The target is a dephospho-CoA kinase from a Candidatus Woesearchaeota archaeon: MVDRFLFQIQQPKMKEIWHNECGDIWDKNPKCLIIGITGSIGSGKTTAAKLFSKHGYNRIDADEIGHQIITKNSAAYKRIINKFGIGILDKNNINRNRLGDVVFNDNSKLKELNSITHPLIINEIKNQIKKIKQKCGNKTKIVIDAPLLLETKTENLVDNVVVVRCDKKNILKRNKKYPREKIERILKLQMPLDEKIKRADFVIDNNKDLGHLEKQVKDVIEKLDMINRRGKK

The starting design is a 77-residue minibinder: MSEWERQKQLARRLLEIPNDGSEENNREFDSTAREFIRVLGYGDVLDPAGPGELALPSIRRRIRRAADKILKVQEAQ

Co-folded model of the target and the binder:
């Protein structure tokens, strides 16, 4: 009885959800291609994402969104201070290095921070997708540059996943931003690379020079274009 | 079991099947997705689908997104 009633009143909403997500699943001319680029810290995922931008993709920087979410004018600011204490502040701003030191040494604290920030980051990514679609219309292409693509619900926003791989020795050799110990801690906390590769539609190898990386990005773009032509036969 | 409960069961299973590239899990995803689509009443979407095509990575992600959103509507009651 109740199940039949719920079935009837929710059918229009479920039909709208299905249409929005799957209504054009076999279209030969898709409205918007959204890819996610990810990789371990220092892998060069942002360089690869910028190369996609040179080929007409609109880039969304999830890491930059994350930084903006914790500014003192943001909704998350007070919640983060209440959870982690004023010791993370530098002149009334959340110091990202201090916050990182607190959460990257304690997995439960990292989960708490993520529970505050990830919903806000995902909402802002959705807003930026909407803005890009309004400006560029049909056939727009978007690349989401997201370090935690596969670890979060951000994966649900993309049609395809690109993983940029780089050997640990090259990550450490190329790194100019963080102490080696910090990079090694972050690598241990991130999803292992082989798990990322299993979930990837495409893997880009960044162990050689920029020219090699550019060629691989072009090859992936060509493959994405071929997938879009699949239903013409 | 009611179709409402079956829709929820299928949606949950689609979200749980590992995406590990194995032929076994891809076949399970494809068959589960076909049943989910038919129970929702959208079986005409299946007409162009060849064997195993619902488990293709980009199509799988779209089906999983739909399943997640539909399950959330159903569980909000």
């Amino acid at each position: 009885m109740v199940d039949r009633f719920l079935f009837q009143i929710q059918q229009p909403k479920m039909k709208e959800i299905w249409h929005n997500e799957c209504g054009d699943i076999w279209d030969k001319n898709p409205k918007c291609l959204i890819i996610g680029i990810t990789g371990s810290i220092g892998s060069g995922k942002t360089t690869a994402a910028k190369l996609f931008s040179k080929h007409g993709y609109n880039r969304i920087d999830a890491d930059e969104i994350g930084h903006q979410i914790i500014t003192k004018n943001s909704a998350a600011y007070k919640r983060i201070i209440n959870k982690f204490g004023i010791g993370i502040l530098d002149k009334n701003n959340i110091n990202r290095n201090r916050l990182g030191d607190v959460v990257f040494n304690d997995n439960s604290k990292l989960k708490e921070l993520n529970s505050i920030t990830h919903p806000l980051i995902i909402n802002e990514i959705k807003n930026q997708i909407k803005k890009i679609k309004q400006k560029c219309g049909n056939k727009t292409k978007i690349v989401i540059d997201a370090p935690l693509l596969l670890e979060t619900k951000t994966e649900n926003l993309v049609d395809n996943v690109v993983v940029v791989r780089c050997d640990k020795k090259n990550i450490l050799k190329r790194n100019k931003k963080y102490p080696r110990e910090k990079i090694e801690r972050i690598l241990k906390l991130q999803m292992p690379l082989d798990e990322k590769i299993k979930r990837a539609d495409f893997v880009i190898d960044n162990n050689k020079d920029l020219g090699h990386l550019e060629k691989q990005v072009k090859d992936v773009i060509e493959k994405l274009d071929m997938i879009n032509r699949r239903g013409k036969k | 079991m009611s179709e409402w409960e079956r829709q929820k069961q299928l949606a949950r299973r689609l979200l749980e099947i590992p995406n590990d590239g194995s032929e076994e899990n891809n076949r399970e995803f494809d068959s589960t997705a076909r049943e989910f689509i038919r129970v929702l009443g959208y079986g005409d979407v299946l007409d162009p689908a060849g064997p195993g095509e619902l488990a293709l990575p980009s199509i799988r992600r779209r089906i999983r997104r739909a399943a997640d959103k539909i399950l959330k509507v159903q569980e909000a009651q």

The site runs along the target's N-terminal helical region, from Asp3 to the loop bearing Ile25 and Trp26, and onto a neighbouring patch that includes Asp159 and Asp201. The binder lays its fourth helix across this surface, with its other helices and a loop alongside. All structures and binding outcomes here are computer predictions, not measurements. Each mutant carries changes to the binder and is compared with the baseline, the best design up to that point.

Is Leu56Arg/Ile63Phe/Gln77Arg deleterious to binding of the target?

Result: No, it is predicted to be neutral, and the baseline stands. In the fourth helix, Phe63 trades isoleucine's contact with target Ile25 for Trp18 and Cys22. Neither new arginine finds a steady partner, whereas Leu56 grazes target Arg230 and Gln77 rests against Leu6 and Gln10. Gains and losses may cancel.

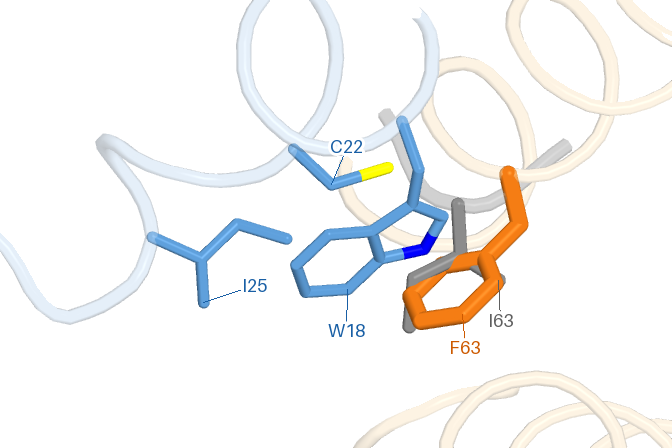
Ile63Phe beside target Trp18, Cys22 and Ile25, with the old side chain gray, the new one orange and the target's residues blue. These views use one predicted model apiece and draw its polar contacts as dashes; the discussion ignores those that don't recur across predictions.

Would Glu5Arg help or hurt the interaction with the target?

Result: Neither, really, in the prediction, so it is not kept. Glu5, in the first helix, sits near the like-charged target Asp3, and arginine could in principle turn repulsion into attraction. However, the mutant cannot be placed reliably on the target, which leaves both that pairing and the outcome uncertain.

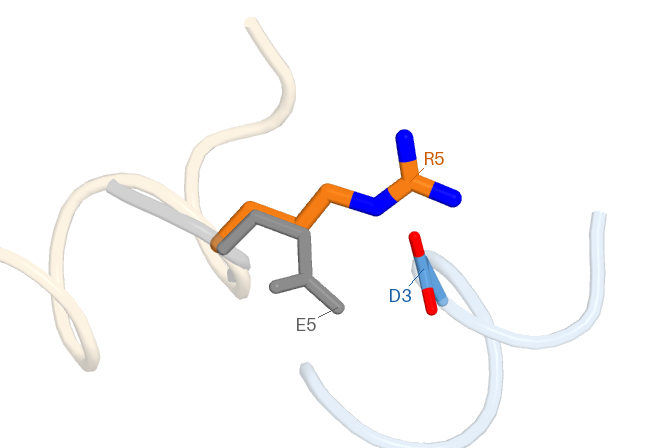
Glu5Arg near target Asp3, with the mutant laid onto the earlier design's pose.

What's the verdict on Tyr42Gln?

Result: Favourable: predicted binding improves, and this mutant becomes the baseline. Tyr42, in the third helix, lies against target Lys15 and Trp18 and hydrogen-bonds to the Lys15 backbone. Gln42 keeps only Trp18, but binder Phe36 and Ile63 now reach that ring too, while Pro57 leaves target Asp201. Removing the bulky tyrosine may let the binder settle more closely around Trp18.

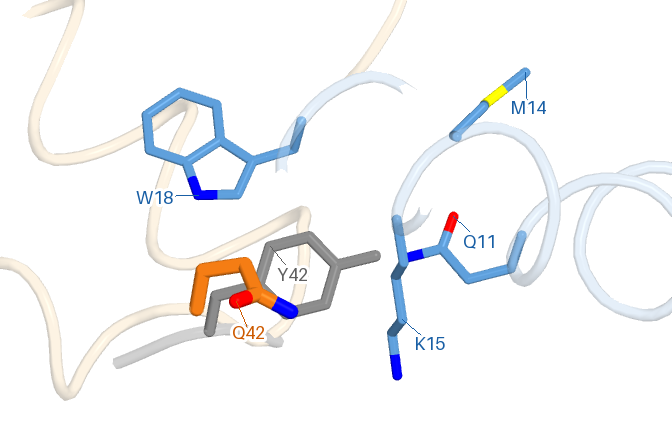
Tyr42Gln with target Gln11, Met14, Lys15 and Trp18.

Is Glu53Asp deleterious to binding?

Result: No, it is modelled as neutral and is not adopted. In the baseline, this loop glutamate only brushes target Trp26. The shorter aspartate keeps the charge and sits against the ring, to no evident benefit.

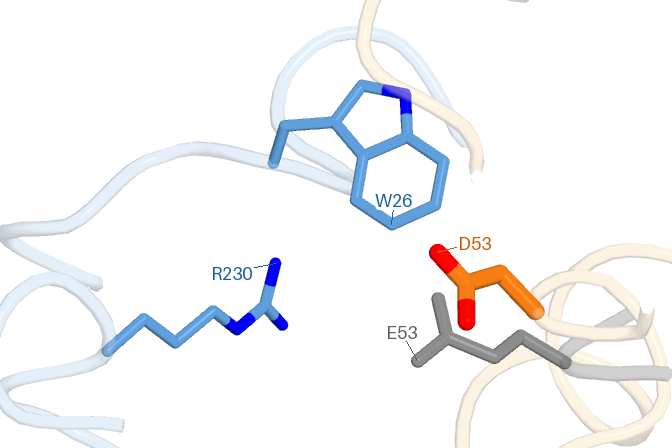
Glu53Asp with target Trp26 and Arg230.

Would Gln42Ile help or hurt the interaction?

Result: Neither, by prediction, so Gln42 stays. Isoleucine holds target Trp18 and adds Lys15, while a few contacts elsewhere fade, including binder Ile59 with target Ile25. Since a nonpolar residue does as well, glutamine's advantage over tyrosine probably owes more to size than to its amide.

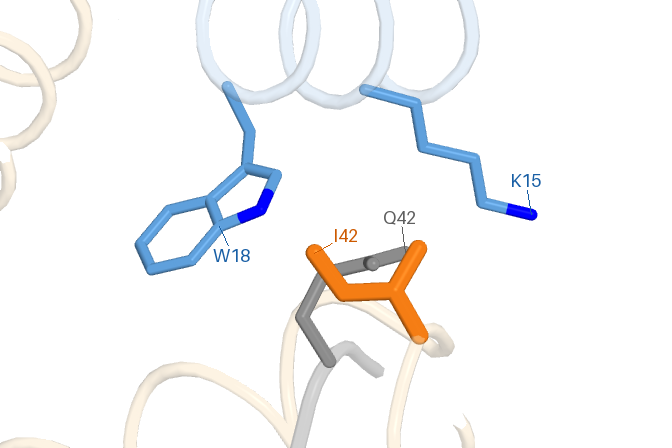
Gln42Ile beside target Lys15 and Trp18.

What's the verdict on Gln74Asn?

Result: Unfavourable, with weaker predicted binding, and the change is dropped. Gln74, late in the fourth helix, lies against target Met14. Asparagine is one methylene shorter and only skims Met14 and Gln10. Hydrogen bonds appear elsewhere, including binder Gln77 to target Gln10, but they do not seem to make up for the lost reach.

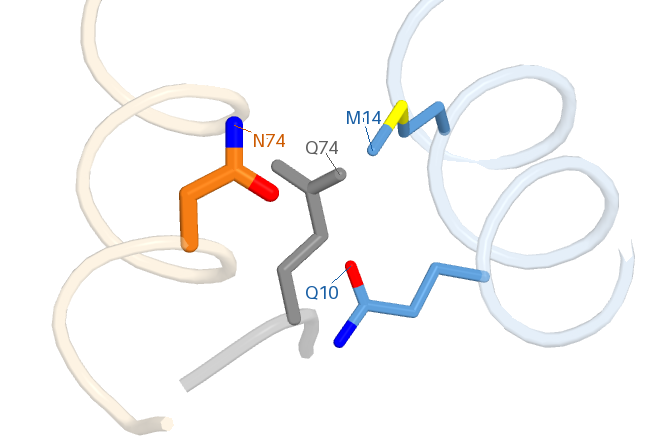
Gln74Asn with target Gln10 and Met14.

Is Ser58Ala deleterious to binding?

Result: No, the prediction is neutral, and the baseline is unchanged. Ser58, early in the fourth helix, makes only glancing contact with target Asp159, Asn160 and Asp201. Alanine settles against Asp159, and binder Arg65 gains a salt bridge to target Glu155 and a hydrogen bond to Asn156. The serine hydroxyl appears to contribute little in this baseline.

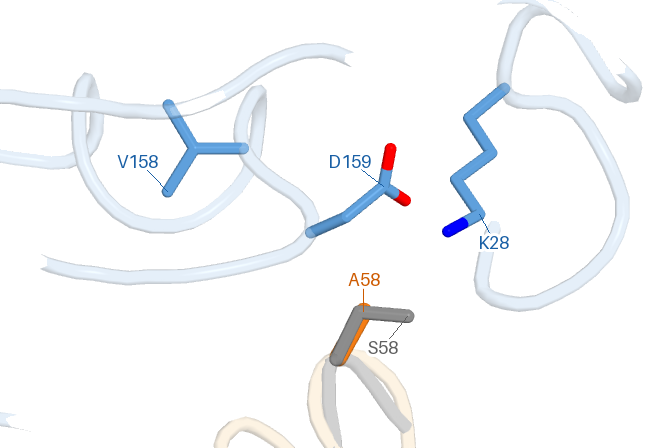
Ser58Ala with target Lys28, Val158 and Asp159, the old binder laid onto the new pose.

Would Leu40Ile/Arg61Ile/Ile70Asn help or hurt the interaction?

Result: Hurt, and badly, in the prediction, so the mutant is discarded. No dependable bound arrangement emerges. In the baseline, Leu40 of the second helix covers target Met14 and Trp18, Arg61 forms salt bridges with Glu155 and Asp201, and Ile70 covers Met14 and Ile17. The changes reshape one nonpolar contact, remove a complementary charge and put an amide against a greasy surface. Any of these could be responsible.

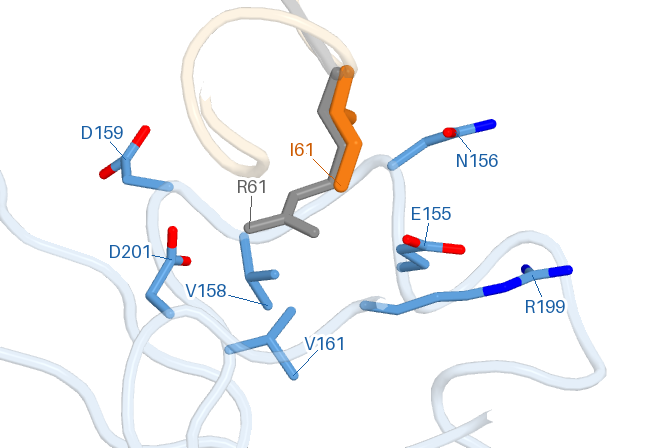
Arg61Ile near target Glu155, Val161, Arg199 and Asp201, with the mutant laid onto the earlier design's pose.

What's the verdict on Arg27Glu/Pro48Leu/Ala49Leu?

Result: Neutral. Predicted binding is about unchanged, and none of the changes is kept. Position 27 has no lasting target contact with either charge. Pro48 and Ala49, where the third helix gives way to a loop, both touch target Trp26. Leu49 still does, but Leu48 only grazes Trp26 and Lys28, so extra nonpolar bulk here seems to add little.

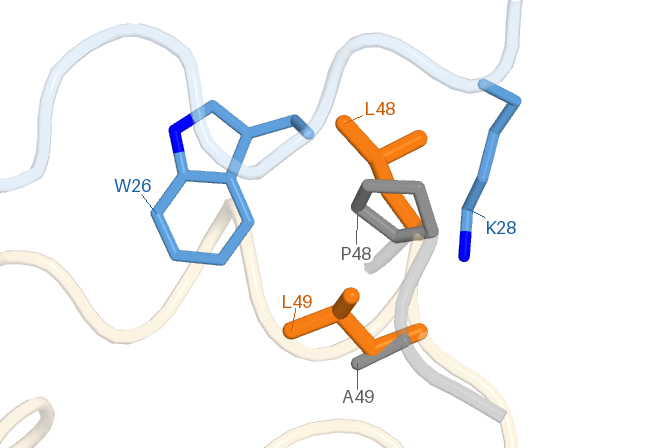
Pro48Leu and Ala49Leu with target Trp26 and Lys28, the old binder laid onto the new pose.

Is Gln7Leu deleterious to binding?

Result: No, it is computed to be neutral, and Gln7 remains. This first-helix position exchanges a hydrogen bond to target Gln11 for nonpolar contact with Met14. Meanwhile binder Trp4 loses touch with target Asp3, Leu6 and Gln10, which may offset any gain.

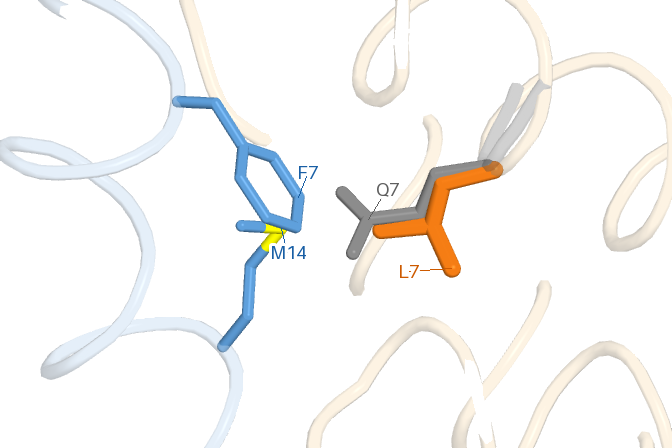
Gln7Leu with target Phe7 and Met14, the old binder laid onto the new pose.

Would Arg62Glu help or hurt the interaction?

Result: Hurt. Predicted binding falls sharply, and the change is rejected. Arg62, in the fourth helix, forms a salt bridge with target Asp24, hydrogen-bonds to the Glu21 backbone and touches Cys22. The mutant has no trustworthy bound structure, but a likely explanation is that glutamate both breaks the salt bridge and brings negative charge to an acidic patch.

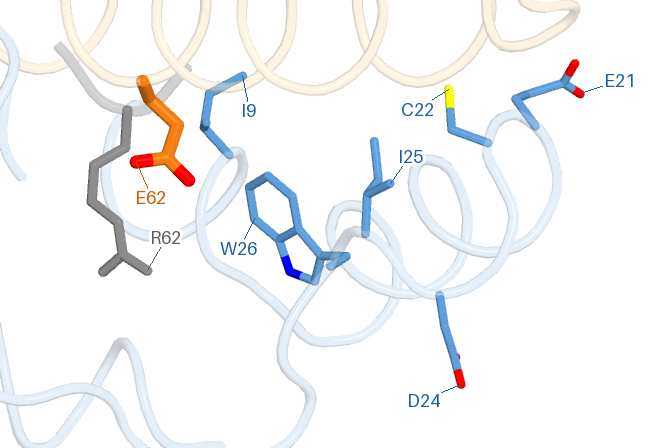
Arg62Glu with target Glu21, Cys22, Asp24, Ile25 and Trp26.

What's the verdict on Arg62Lys?

Result: Neutral, with predicted binding much the same, so Arg62 stays. Lysine preserves the salt bridge to target Asp24 and touches Ile25, but gives up the Glu21 hydrogen bond and the Cys22 contact. Set beside the glutamate mutant, this suggests that positive charge matters more here than arginine's particular shape.

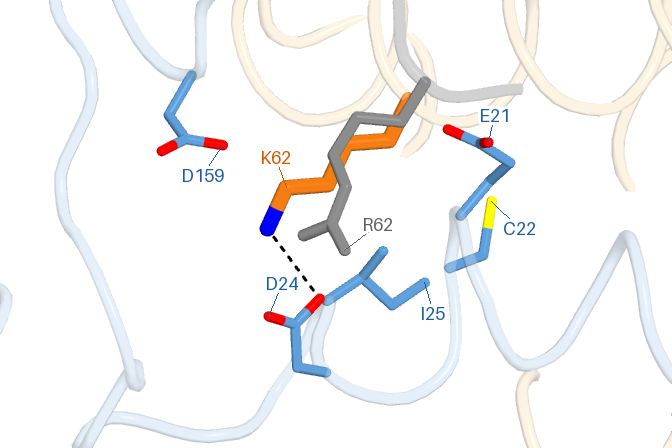
Arg62Lys with target Glu21, Cys22, Asp24, Ile25 and Asp159.

Is Pro48Lys/Leu56Asn/Ser58Thr deleterious to binding?

Result: No; it is predicted to be strongly advantageous, and all three changes enter the baseline. Lys48 keeps proline's contact with target Trp26. In the loop, where Leu56 has no steady partner, Asn56 hydrogen-bonds to the backbone of target Ile227. Thr58 replaces serine's glancing contacts with hydrogen bonds to Asn160 and Asn228. Binder Arg62 also gains a salt bridge to target Asp159. The new polar contacts plausibly fasten the binder near the target's C-terminus, though no single change can be given the credit.

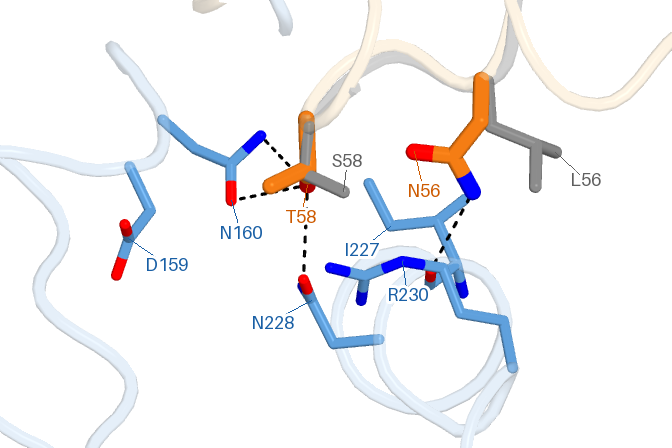
Ser58Thr and Leu56Asn with target Asp159, Asn160, Ile227, Asn228 and Arg230, the old binder laid onto the new pose.

Would Trp4Met/Lys48Phe/Pro57Tyr help or hurt the interaction?

Result: Hurt, by a large predicted margin, and the baseline stands. Trp4 spreads across target Asp3, Leu6, Phe7 and Gln10, whereas the slimmer methionine reaches only Leu6 and Phe7, and neighbouring binder Ser2 lets go of Asp3. Phe48 still meets target Trp26 and adds a backbone hydrogen bond to it. Tyr57 keeps proline's contact with Asp201 but loses Ile227. Loosening at either end of the site could explain the drop.

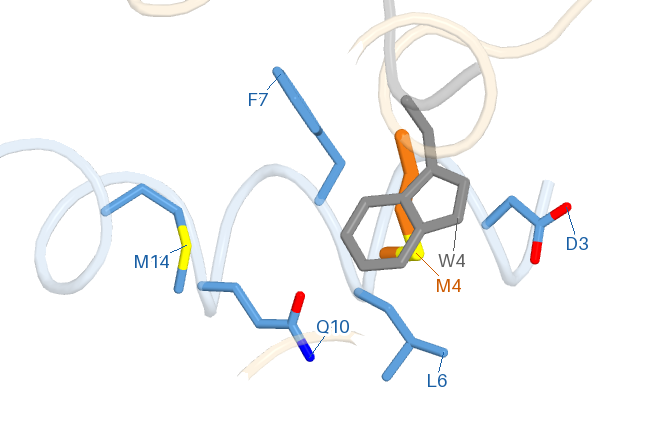
Trp4Met with target Asp3, Leu6, Phe7, Gln10 and Met14.

What's the verdict on Ser31Ala/Gln42Tyr/Thr58Ser?

Result: Unfavourable, with weaker binding expected, so it is set aside. Position 31 stays clear of the target. Tyr42 recovers its contacts with target Lys15, and Ser58 retains the hydrogen bonds to Asn160 and Asn228, but the salt bridge from binder Arg62 to target Asp159 goes. The decline fits the earlier preference for glutamine over tyrosine, although losing threonine's methyl group may also matter.

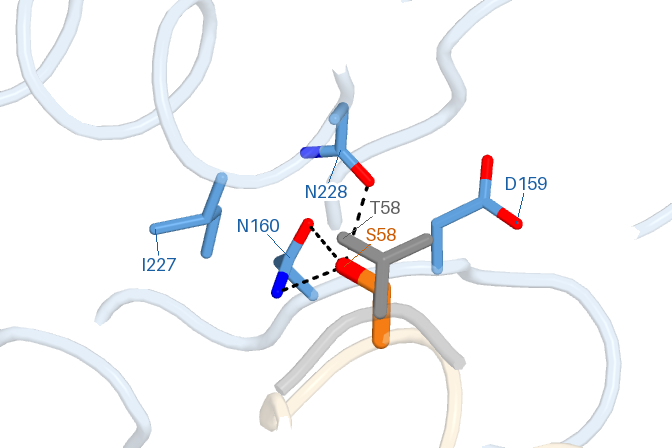
Thr58Ser with target Asp159, Asn160, Ile227 and Asn228.

Is Gln7Leu/Gln42Arg/Thr58Ser deleterious to binding?

Result: Yes, it is predicted to be severely deleterious and is not carried forward. Leu7 meets target Phe7 and Met14, where glutamine has no steady contact in this baseline. Arg42 keeps Trp18 but brings positive charge against target Lys15. This time Ser58 loses the hydrogen bonds, merely brushing Asp159 and Asn160. Gln7Leu alone was neutral in the previous baseline, so suspicion falls on the other two changes.

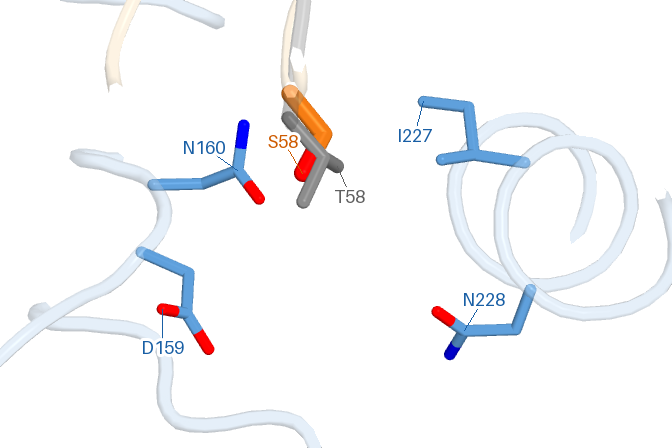
Thr58Ser in this mutant, with target Asp159, Asn160, Ile227 and Asn228.

Would Gln42Val/Glu53Gln/Asn56Val help or hurt the interaction?

Result: Hurt. Modelled binding is far weaker, and the mutant is not kept. Val42 touches target Lys15 and Trp18, much as the tolerated isoleucine does. Gln53 still touches Trp26 but lacks the hydrogen bond that Glu53 makes to it in this baseline. Val56 has no side-chain amide to bond to the Ile227 backbone and finds no other partner. These lost loop bonds are plausible causes, though binder Leu40 also slips off target Met14 and Lys15.

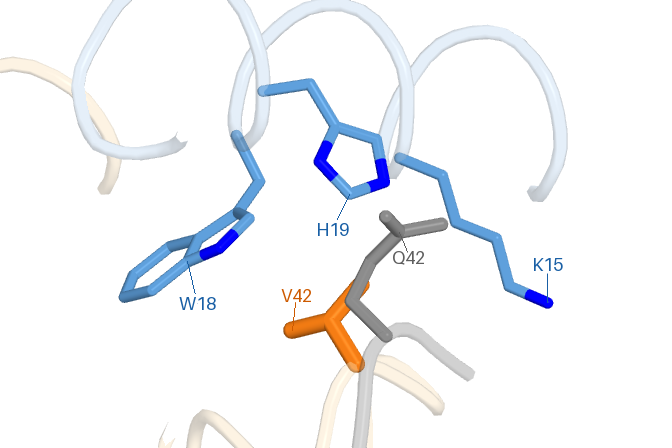
Gln42Val with target Lys15, Trp18 and His19.

The best design overall carries Tyr42Gln/Pro48Lys/Leu56Asn/Ser58Thr. It is predicted to bind far better than the start, with a confidently modelled interface: MSEWERQKQLARRLLEIPNDGSEENNREFDSTAREFIRVLGQGDVLDKAGPGELANPTIRRRIRRAADKILKVQEAQ

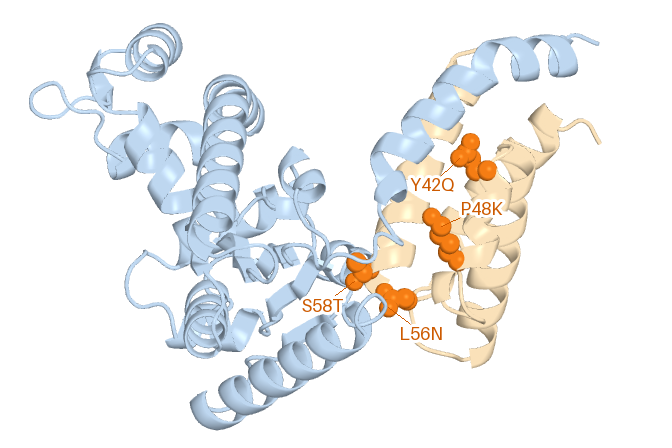
The final complex, with the target pale blue, the binder pale orange and the side chains that differ from the start as orange spheres.

For this target, the predictions favour close nonpolar cover of the N-terminal helical region. Binder Trp4 spans target Leu6 and Phe7, while Leu40, Ile63 and Ile70 between them cover Met14, Ile17 and Trp18. Position 42, beside Trp18, suits a medium-sized residue such as glutamine or isoleucine, and position 74 does better with glutamine's reach to Met14 than with asparagine. The end of the third helix and the following loop surround target Trp26, where adding leucines brings no gain.

The predictions also favour positive charge facing the target's acidic residues. The clearest case is arginine or lysine at binder position 62, opposite Asp24, with Arg61, Arg65 and Lys69 pairing with Glu155, Asp201 and Glu21. Near the target's C-terminus, they favour small polar side chains that can hydrogen-bond, namely Asn56 to the Ile227 backbone and Thr58 to Asn160 and Asn228, with the support coming from combined changes.

The best-isolated things to avoid are an acid at 62, a shortened side chain at 74 and tyrosine at 42. Shrinking Trp4, removing the charge at 61, making 70 polar, placing arginine at 42 and stripping the loop of its hydrogen bonds all occur in mutants with much weaker predicted binding, but only alongside other changes, so each is a caution rather than a rule.